The site on the bacterial lineage-specific thermal regulator protein posed a mixed chemical problem. Aromatic and aliphatic side chains from its helices, an adjoining tryptophan and a pair of loop prolines offered nonpolar surface, but lysines and glutamates lay among them. A binder had to cover the one kind of group while accommodating the charges of the other.

Target sequence: MSDNESLVKNKIKELRKGVLELAVLKIISDSERYGYDIIEVLKDGSLATSEGTIYPLLTRLKNEGLIVYKWEESDKGPPRKYYTISDKGRDLMDELLEEWRKIDSGLRKIIGGR

Starting nanobody sequence: QVQLQESGGGLVQPGGSLRLSCTASESISSLEGMGWYRQISGKERELVARIFNEGNKEDYSDSVKGRFTITRDNTKNTVYLQMNSLKRGDTAVYYCNALRQNGLKVSEIWGQGTQVTVSS

Predicted structure:
């Protein structure tokens, strides 16, 4: 891969990263989720990503007290982790959604306005 | 690979006690949980007790609640099952089980099993 192609991919990844965290918090706030369900919802929302990206993100959010999980027995295979948002996580998510709306509105003016 | 070694099985009279031990070949602090299953002859394996690393949550099957206690010793990489007030229906092969997280996947590691026989 050329240096230019690597730069573009890295910049796209950086652009998506802040949005990904907010999207994950929102997905988990709507209902408890098995980790692969989160990936599927992101894919359906055009935010497809890998478990190699999602699992470290979930681990960090858990360590920051923004999400929690519980173990649930599965009919097939080992128990599964189901993630839910904490009160702290919901408060942060609400602030991030408000900030996102400002960013979205502002960027639309720049791109589409003048 | 993580390997699990059970010990402590044997023959005991109804009302008696046994303590099972399960030692892991690696640090158990890196595992998501450890526990015990049993297989009664002619039946599928069933959960007996499990202890999760996060929060030290303990789960017990209804048939053993109040009689069995699971404990963990991280310094010895060992999980114990204290079995009190044993009944003939507790006769089974007891298997140690561990949970390992690899990304979003959770996989199981099994021991070879130890026989517990409750008979007079």
């Amino acid at each position: 891969m050329s240096d230019n192609e690597s730069l573009v991919k890295n910049k796209i990844k950086e652009l998506r990263k802040g949005v990904l965290e907010l999207a994950v918090l929102k997905i988990i706030s709507d209902s408890e989720r098995y980790g692969y369900d989160i990936i599927e919802v992101l894919k359906d929302g055009s935010l497809a990503t890998s478990e190699g990206t999602i699992y470290p993100l979930l681990t960090r959010l858990k360590n920051e007290g923004l999400i929690v999980y519980k173990w649930e027995e599965s009919d097939k295979g080992p128990p599964r982790k189901y993630y839910t948002i904490s009160d702290k996580g919901r408060d942060l998510m609400d602030e991030l959604l408000e900030e996102w709306r400002k960013i979205d509105s502002g960027l639309r003016k720049i791109i589409g306005g003048r | 690979q993580v390997q699990l070694q059970e010990s402590g099985g044997g023959l005991v009279q109804p009302g008696g006690s046994l303590r099972l031990s399960c030692t892991a070949s690696e640090s158990i602090s890196s595992l998501e949980g450890m526990g015990w299953y049993r297989q009664i002859s002619g039946k599928e394996r069933e959960l007996v007790a499990r202890i999760f690393n996060e929060g030290n949550k303990e789960d017990y099957s209804d048939s053993v609640k109040g009689r069995f206690t699971i404990t963990r010793d991280n310094t010895k990489n060992t999980v114990y099952l204290q079995m009190n007030s044993l009944k003939r229906g507790d006769t089974a092969v007891y298997y140690c089980n561990a949970l390992r997280q690899n990304g979003l996947k959770v996989s199981e590691i099994w021991g070879q099993g130890t026989q517990v026989t409750v008979s007079s």

Residues were numbered sequentially along each chain, without an antibody numbering scheme. Nothing was measured experimentally, and all structures and binding effects were computational predictions.

In the starting model, the nanobody's CDR3 placed Leu104 among target Gly35, Tyr36, Ile39, Glu51 and Tyr55, with a backbone hydrogen bond to Glu51. Binder Glu32, Phe52 and Val106 gathered around target Trp71, while Leu99, Val106 and Glu108 covered the target's Pro78–Pro79 loop. Salt bridges joined binder Glu32, Arg50 and Glu54 to target Lys81, Glu73 and Lys62, respectively. Each mutant was built from and compared with the parent, meaning the best design up to that point. All mutations were in the binder.

The mutant carrying Phe52 to Tyr, Val106 to Ile and Glu108 to Gln was expected to bind about as tightly as the parent. In CDR2, Tyr52 stayed against target Trp71 and added a hydrogen bond to target Glu73. Ile106 and Gln108 kept their predecessors' contacts, while binder Gln101 no longer packed against target Lys81. These conservative exchanges brought no net advantage, and the parent was retained.

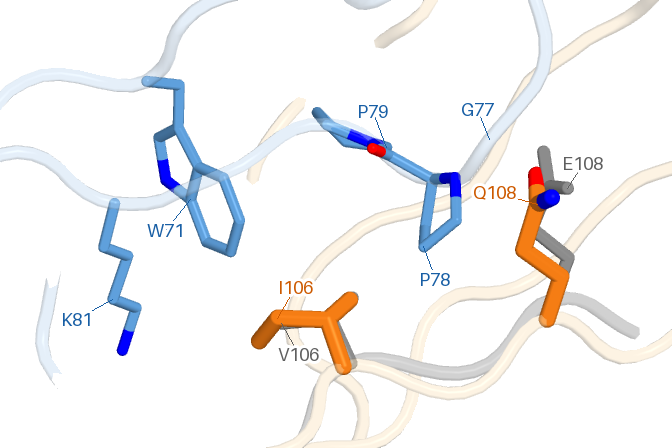
Val106 to Ile and Glu108 to Gln near target Trp71, Pro78 and Pro79, with old side chains in gray, new ones in orange and target residues in blue. The close-ups each come from a single predicted structure, whose polar contacts are dashed; the text goes by what most predictions agree on, which may be fewer bonds.

When the mutant with Glu32 to Asp, Asn102 to Gln and Gly103 to Ala was set against the parent, its predicted binding was essentially indistinguishable. The shorter Asp32 in CDR1 still touched target Trp71 but lost the salt bridge to Lys81. Gln102 made no lasting contact, and Ala103 settled against target Tyr55, which glycine had only grazed. Either the bridge was dispensable or the new packing offset its loss. The parent stayed.

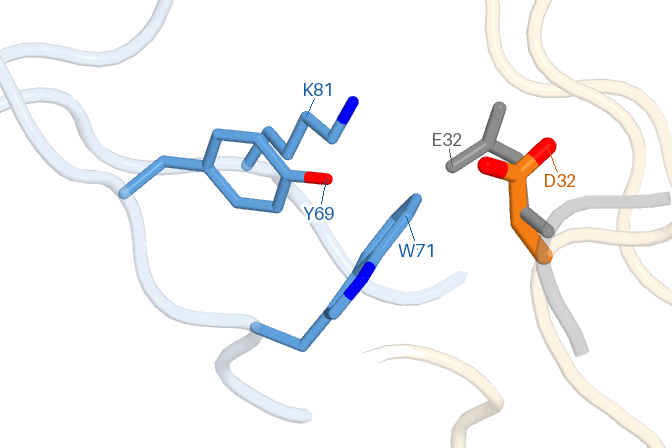
Glu32 to Asp beside target Tyr69, Trp71 and Lys81.

Glu32 to Val with Leu99 to Asp was a large predicted loss for binding, and no reliable complex could be modelled. Valine could not reproduce the salt bridge to target Lys81, and aspartate put a charge where leucine had covered target Pro79. Burying a carboxylate against a nonpolar ring is generally costly, although the two mutations were not tested separately.

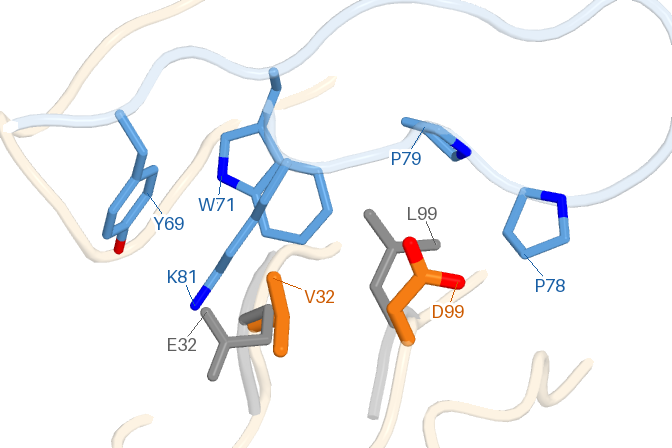
Glu32 to Val and Leu99 to Asp, laid onto the parent's pose, near target Trp71, Pro79 and Lys81.

The sequence containing Glu32 to Ile, Leu104 to Gln and Glu108 to Asp was computed to bind far more loosely, again without a dependable binding mode. Glutamine brought a polar amide to the largely hydrophobic pocket that had held Leu104, a plausible source of the damage. However, the charge facing target Lys81 was also removed, and the side chain on target Pro78 was shortened.

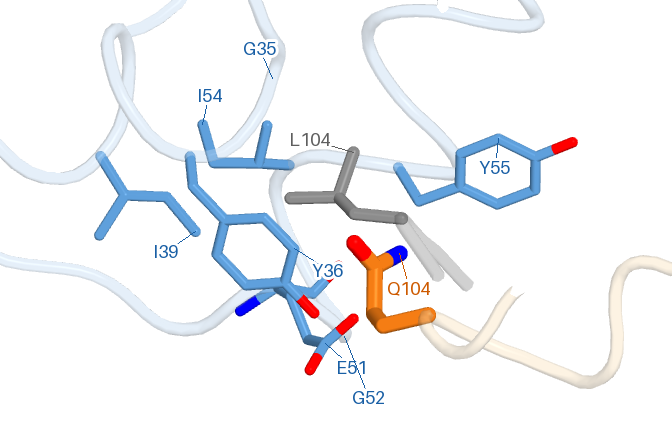
Leu104 to Gln, laid onto the parent's pose, among target Tyr36, Ile39, Glu51 and Tyr55.

When Leu99 to Phe and Leu104 to Phe were introduced into the parent, predicted binding declined. Phe99 added target Trp71 to its contact with Pro79. Phe104 kept leucine's contacts and reached further, to target Ile54, Leu58 and Tyr83. Elsewhere, binder Gln101 gained packing on target Trp71, but Glu32 lost its salt bridge. The larger rings may have disturbed the fit even as they touched more surface, and neither was kept.

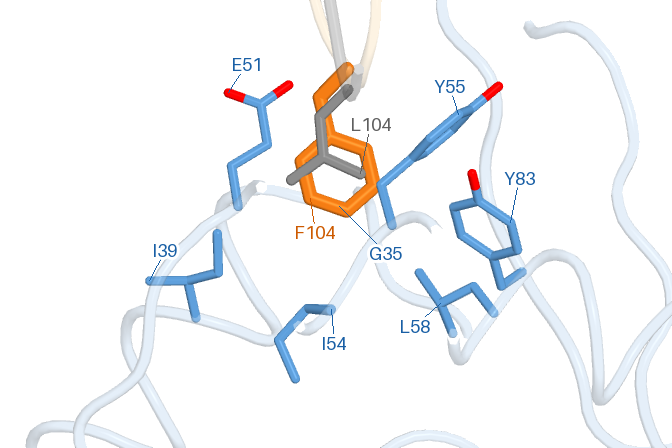
Leu104 to Phe among target Ile39, Ile54, Tyr55, Leu58 and Tyr83.

Engineered into the parent, Gly103 to Gln and Val106 to Ile tightened modelled binding. Gln103 lay against target Glu51 and Tyr55, filling space that glycine had left nearly empty, while Ile106 kept valine's contacts with target Trp71 and Pro78. Ile106 had already appeared in a neutral mutant, which pointed tentatively to glutamine, though neither mutation was isolated. This mutant became the parent.

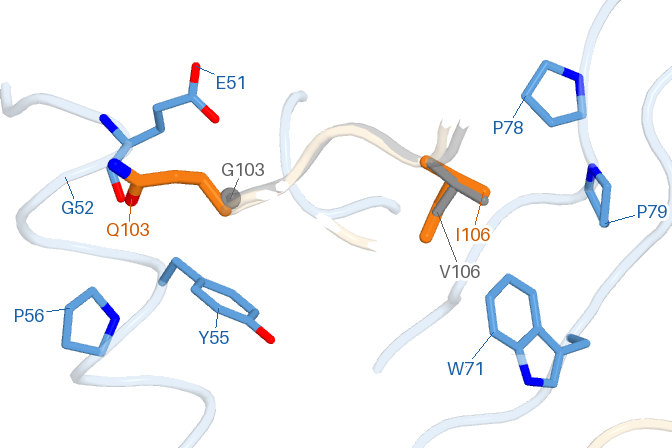
Gly103 to Gln and Val106 to Ile with target Glu51, Tyr55, Trp71 and Pro78.

A mutant combining Gln103 to Gly, Leu104 to Phe and Glu108 to Gln was expected to bind more weakly than this parent. Glycine gave up most of the packing on target Glu51 and Tyr55, and Phe104 again extended further into the pocket. Gln108 added a hydrogen bond to the backbone of target Gly77 and contact with Pro79, and binder Tyr37 bonded to target Glu73. These additions evidently did not compensate for the other changes, which included lost packing between binder Gln101 and target Lys81.

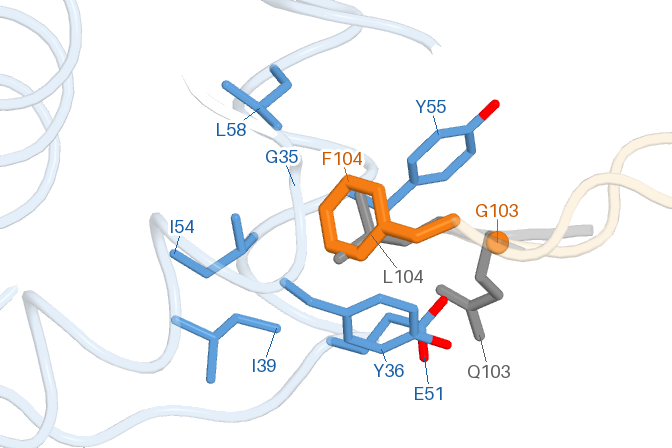
Leu104 to Phe and Gln103 to Gly near target Ile39, Glu51, Ile54 and Tyr55.

The mutant with Asn53 to Thr, Arg100 to Val and Glu108 to Gln proved superior to the parent in predicted binding. Positions 53 and 100 had no persistent target contact before or after, and Gln108 rested on target Pro78 as glutamate had. The contacts therefore did not explain the gain, which might have reflected altered loop conformation or charge distribution. All three mutations were carried forward.

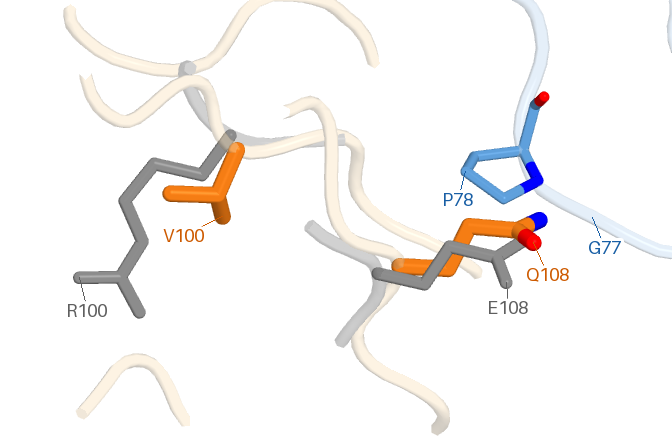
Glu108 to Gln and Arg100 to Val, shown with target Gly77 and Pro78.

Together, Arg50 to Ile, Leu104 to Phe and Ile106 to Trp were a large loss for computed binding and left the pose uncertain. Isoleucine could not replace the CDR2 arginine's salt bridge to target Glu73. Two aliphatic CDR3 side chains also became bulkier aromatics, so lost charge pairing and crowding were both possible causes.

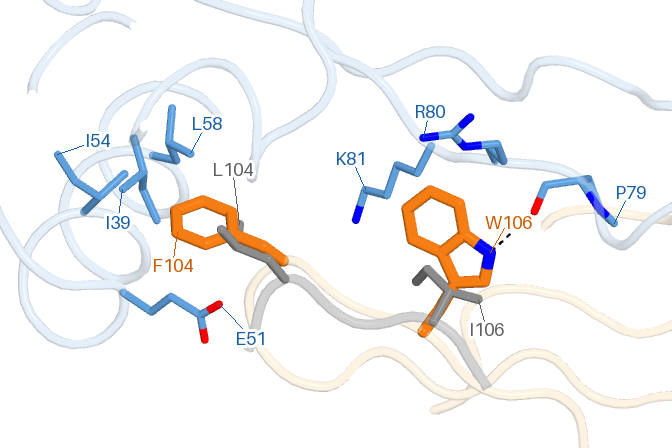
Leu104 to Phe and Ile106 to Trp with target Ile39, Ile54, Leu58, Pro79 and Lys81.

The sequence containing only Gln103 to Gly and Leu104 to Phe bound more loosely than the parent in the prediction. Glycine scarcely reached target Glu51, where glutamine had packed, and Phe104 once more extended to target Ile54, Leu58 and Tyr83. Phe104 had now accompanied a decline in several backgrounds, suggesting that leucine suited the pocket better, although phenylalanine was never introduced alone.

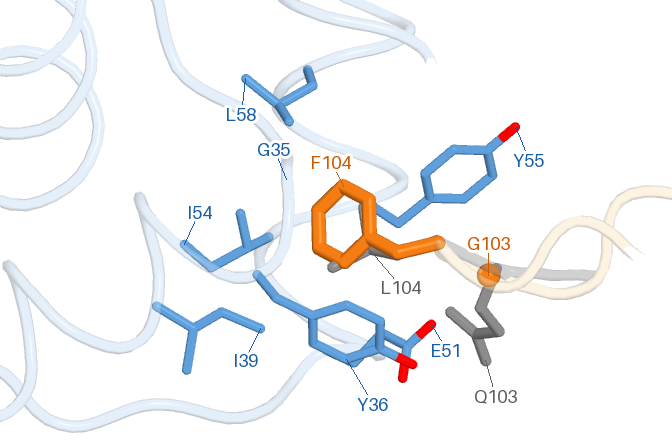
Leu104 to Phe and Gln103 to Gly with target Tyr36, Glu51, Tyr55 and Leu58.

When Arg50 to Tyr, Glu54 to Leu and Asp59 to Gln were introduced into CDR2, predicted binding fell sharply. Tyr50 made no sustained contact, forfeiting the bridge to target Glu73. Leu54 still lay against target Tyr69 but lost both the hydrogen bond to it and the bridge to target Lys62. Gln59 replaced a like-charge encounter with target Glu73 by a hydrogen bond, apparently too little to make up for the missing ion pairs.

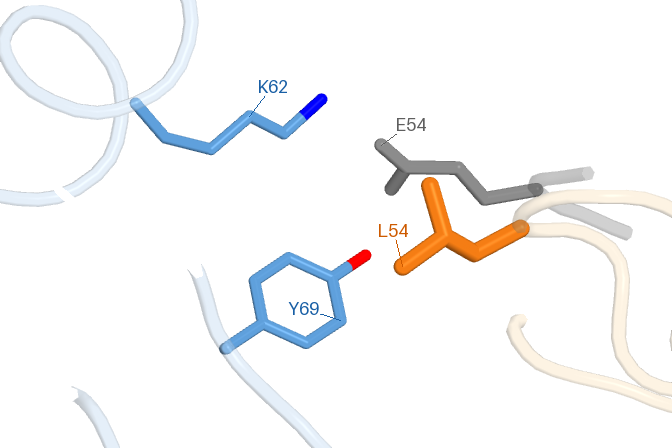
Glu54 to Leu beside target Lys62 and Tyr69.

Engineered into the parent, Arg50 to Ser, Leu99 to Ile and Gln101 to His greatly loosened predicted binding, and no credible pose emerged. Serine lacked the length and charge to pair with target Glu73, and isoleucine changed the shape presented to target Pro79. The rigid histidine ring may also have been unable to reproduce the hydrogen bonds from Gln101 to target Tyr55 and Lys81.

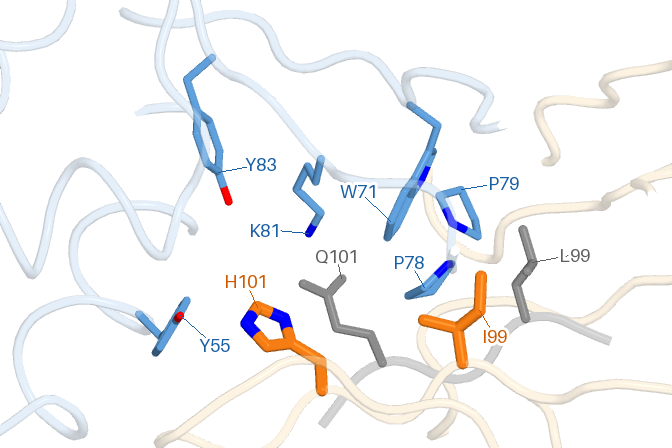
Gln101 to His and Leu99 to Ile with target Tyr55, Pro79 and Lys81.

The mutant carrying Glu58 to Lys, Asp59 to His and Asn102 to His was expected to bind more tightly than the parent. Asp59 had held a negative charge close to target Glu73, whereas His59 packed against that residue. Binder Leu47, in the framework, also met Glu73, and Phe52 gained contact with target Pro79. Lys58 had no steady partner, and His102, like asparagine, only brushed target Glu51. Relief of repulsion, this time with Arg50 and Glu54 intact, was a plausible explanation. This mutant became the parent.

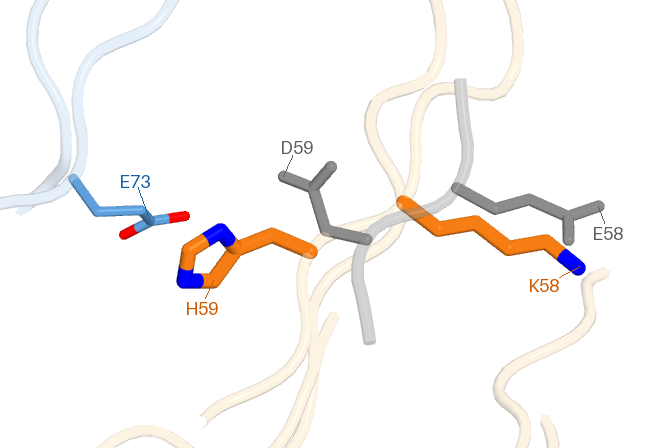
Asp59 to His and Glu58 to Lys, shown with target Glu73.

Set against that parent, the mutant with Arg50 to Lys, Phe52 to Tyr and Ile106 to Leu showed inferior predicted binding. Lys50 preserved the salt bridge to target Glu73 but lost arginine's packing on Pro79. Tyr52 hydrogen-bonded to Glu73, while binder Leu47 and His59 lost contact with it. Leu106 stayed on target Trp71 but exchanged Pro78 for Arg80. Side-chain shape thus appeared to matter even when charge and hydrophobicity were conserved.

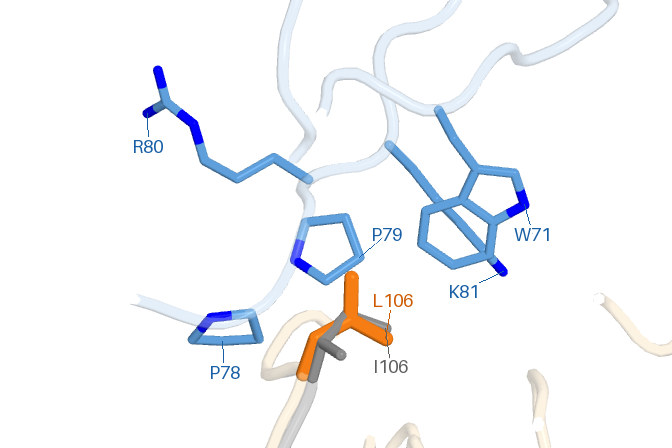
Ile106 to Leu with target Trp71, Pro78 and Arg80.

The combination of Phe52 to Trp, Ile106 to Met and Gln108 to Val was a large predicted loss for binding. Trp52 still touched target Trp71 and Pro79, and Val108 still touched Pro78, but Met106 retained only Trp71. That modest change did not readily account for so large a decline, and a poor fit of the bulkier indole may have contributed.

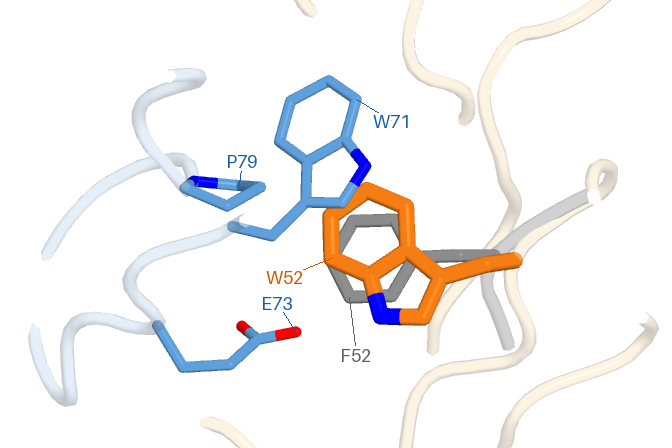
Phe52 to Trp with target Trp71, Glu73 and Pro79.

The sequence containing Arg50 to Ile and Ile106 to Phe was computed to bind far more loosely. Ile50 lost the bridge to target Glu73 and only skimmed Pro79, and binder Leu47 also left Glu73. Phe106 remained on target Trp71 but contacted Lys81 in place of Pro78. New packing between binder Leu99 and target Trp71 did not rescue the mutant.

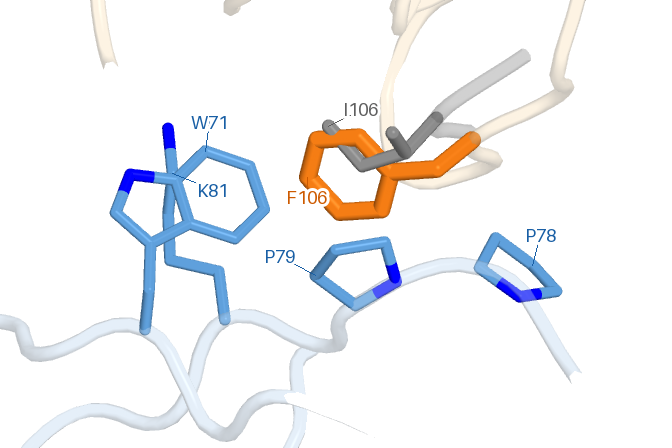
Ile106 to Phe with target Trp71, Pro78 and Lys81.

When Glu32 to Trp, Glu54 to Arg and Ile106 to Ser were introduced into the parent, predicted binding declined steeply, and the complex could not be placed with confidence. Both carboxylates that had paired with target lysines were gone, and Arg54 would have set a positive charge near target Lys62. Serine also offered little nonpolar surface to target Trp71 and Pro78. The parent was retained.

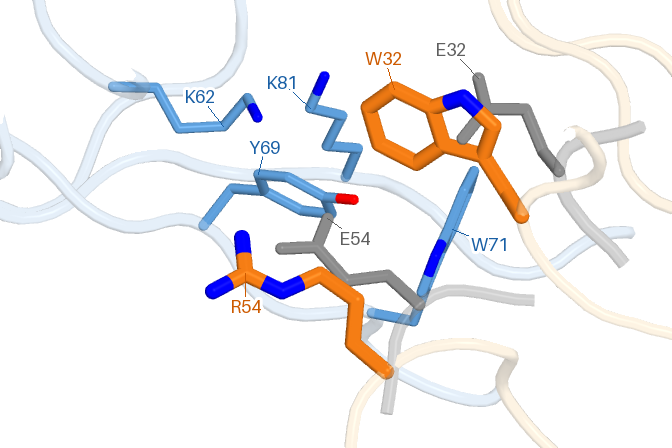
Glu32 to Trp and Glu54 to Arg with target Lys62, Tyr69, Trp71 and Lys81.

The best design overall carried Asn53 to Thr, Glu58 to Lys, Asp59 to His, Arg100 to Val, Asn102 to His, Gly103 to Gln, Val106 to Ile and Glu108 to Gln. It was predicted to bind far better than the starting nanobody, with a confidently modelled interface.

Final nanobody sequence: QVQLQESGGGLVQPGGSLRLSCTASESISSLEGMGWYRQISGKERELVARIFTEGNKKHYSDSVKGRFTITRDNTKNTVYLQMNSLKRGDTAVYYCNALVQHQLKISQIWGQGTQVTVSS

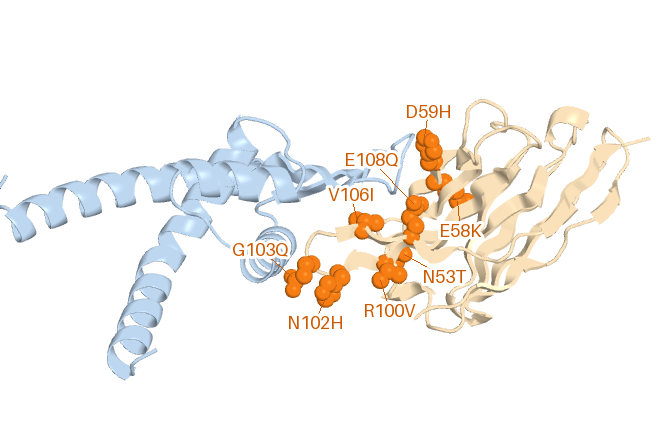
The whole final complex, with the target in pale blue, the binder in pale orange and side chains that differ from the start as orange spheres.

Because mutations were made in groups, the preferences of individual positions remained inferences. For the nonpolar core, the predictions favored moderately sized binder side chains: Leu104 in the target's helical pocket, Phe52 on target Trp71 and Pro79, Leu99 on Pro79, and a β-branched residue such as Ile106 spanning Trp71 and Pro78. Around these, they favored binder Gln101 hydrogen-bonding to target Tyr55 and Lys81, glutamine over glycine at 103 beside target Glu51, and Gln108 on target Pro78. The favored charge pattern was binder Arg50 against target Glu73, Glu54 against target Lys62 and an acidic residue at 32 near target Lys81, with a non-acidic residue such as histidine at 59.

The predictions argued against replacing Arg50, even with lysine, removing the acids at 32 and 54, or putting polar groups at 99, 104 and 106. They also disfavored larger aromatic rings in the core, where reaching more of the target did not translate into tighter modelled binding.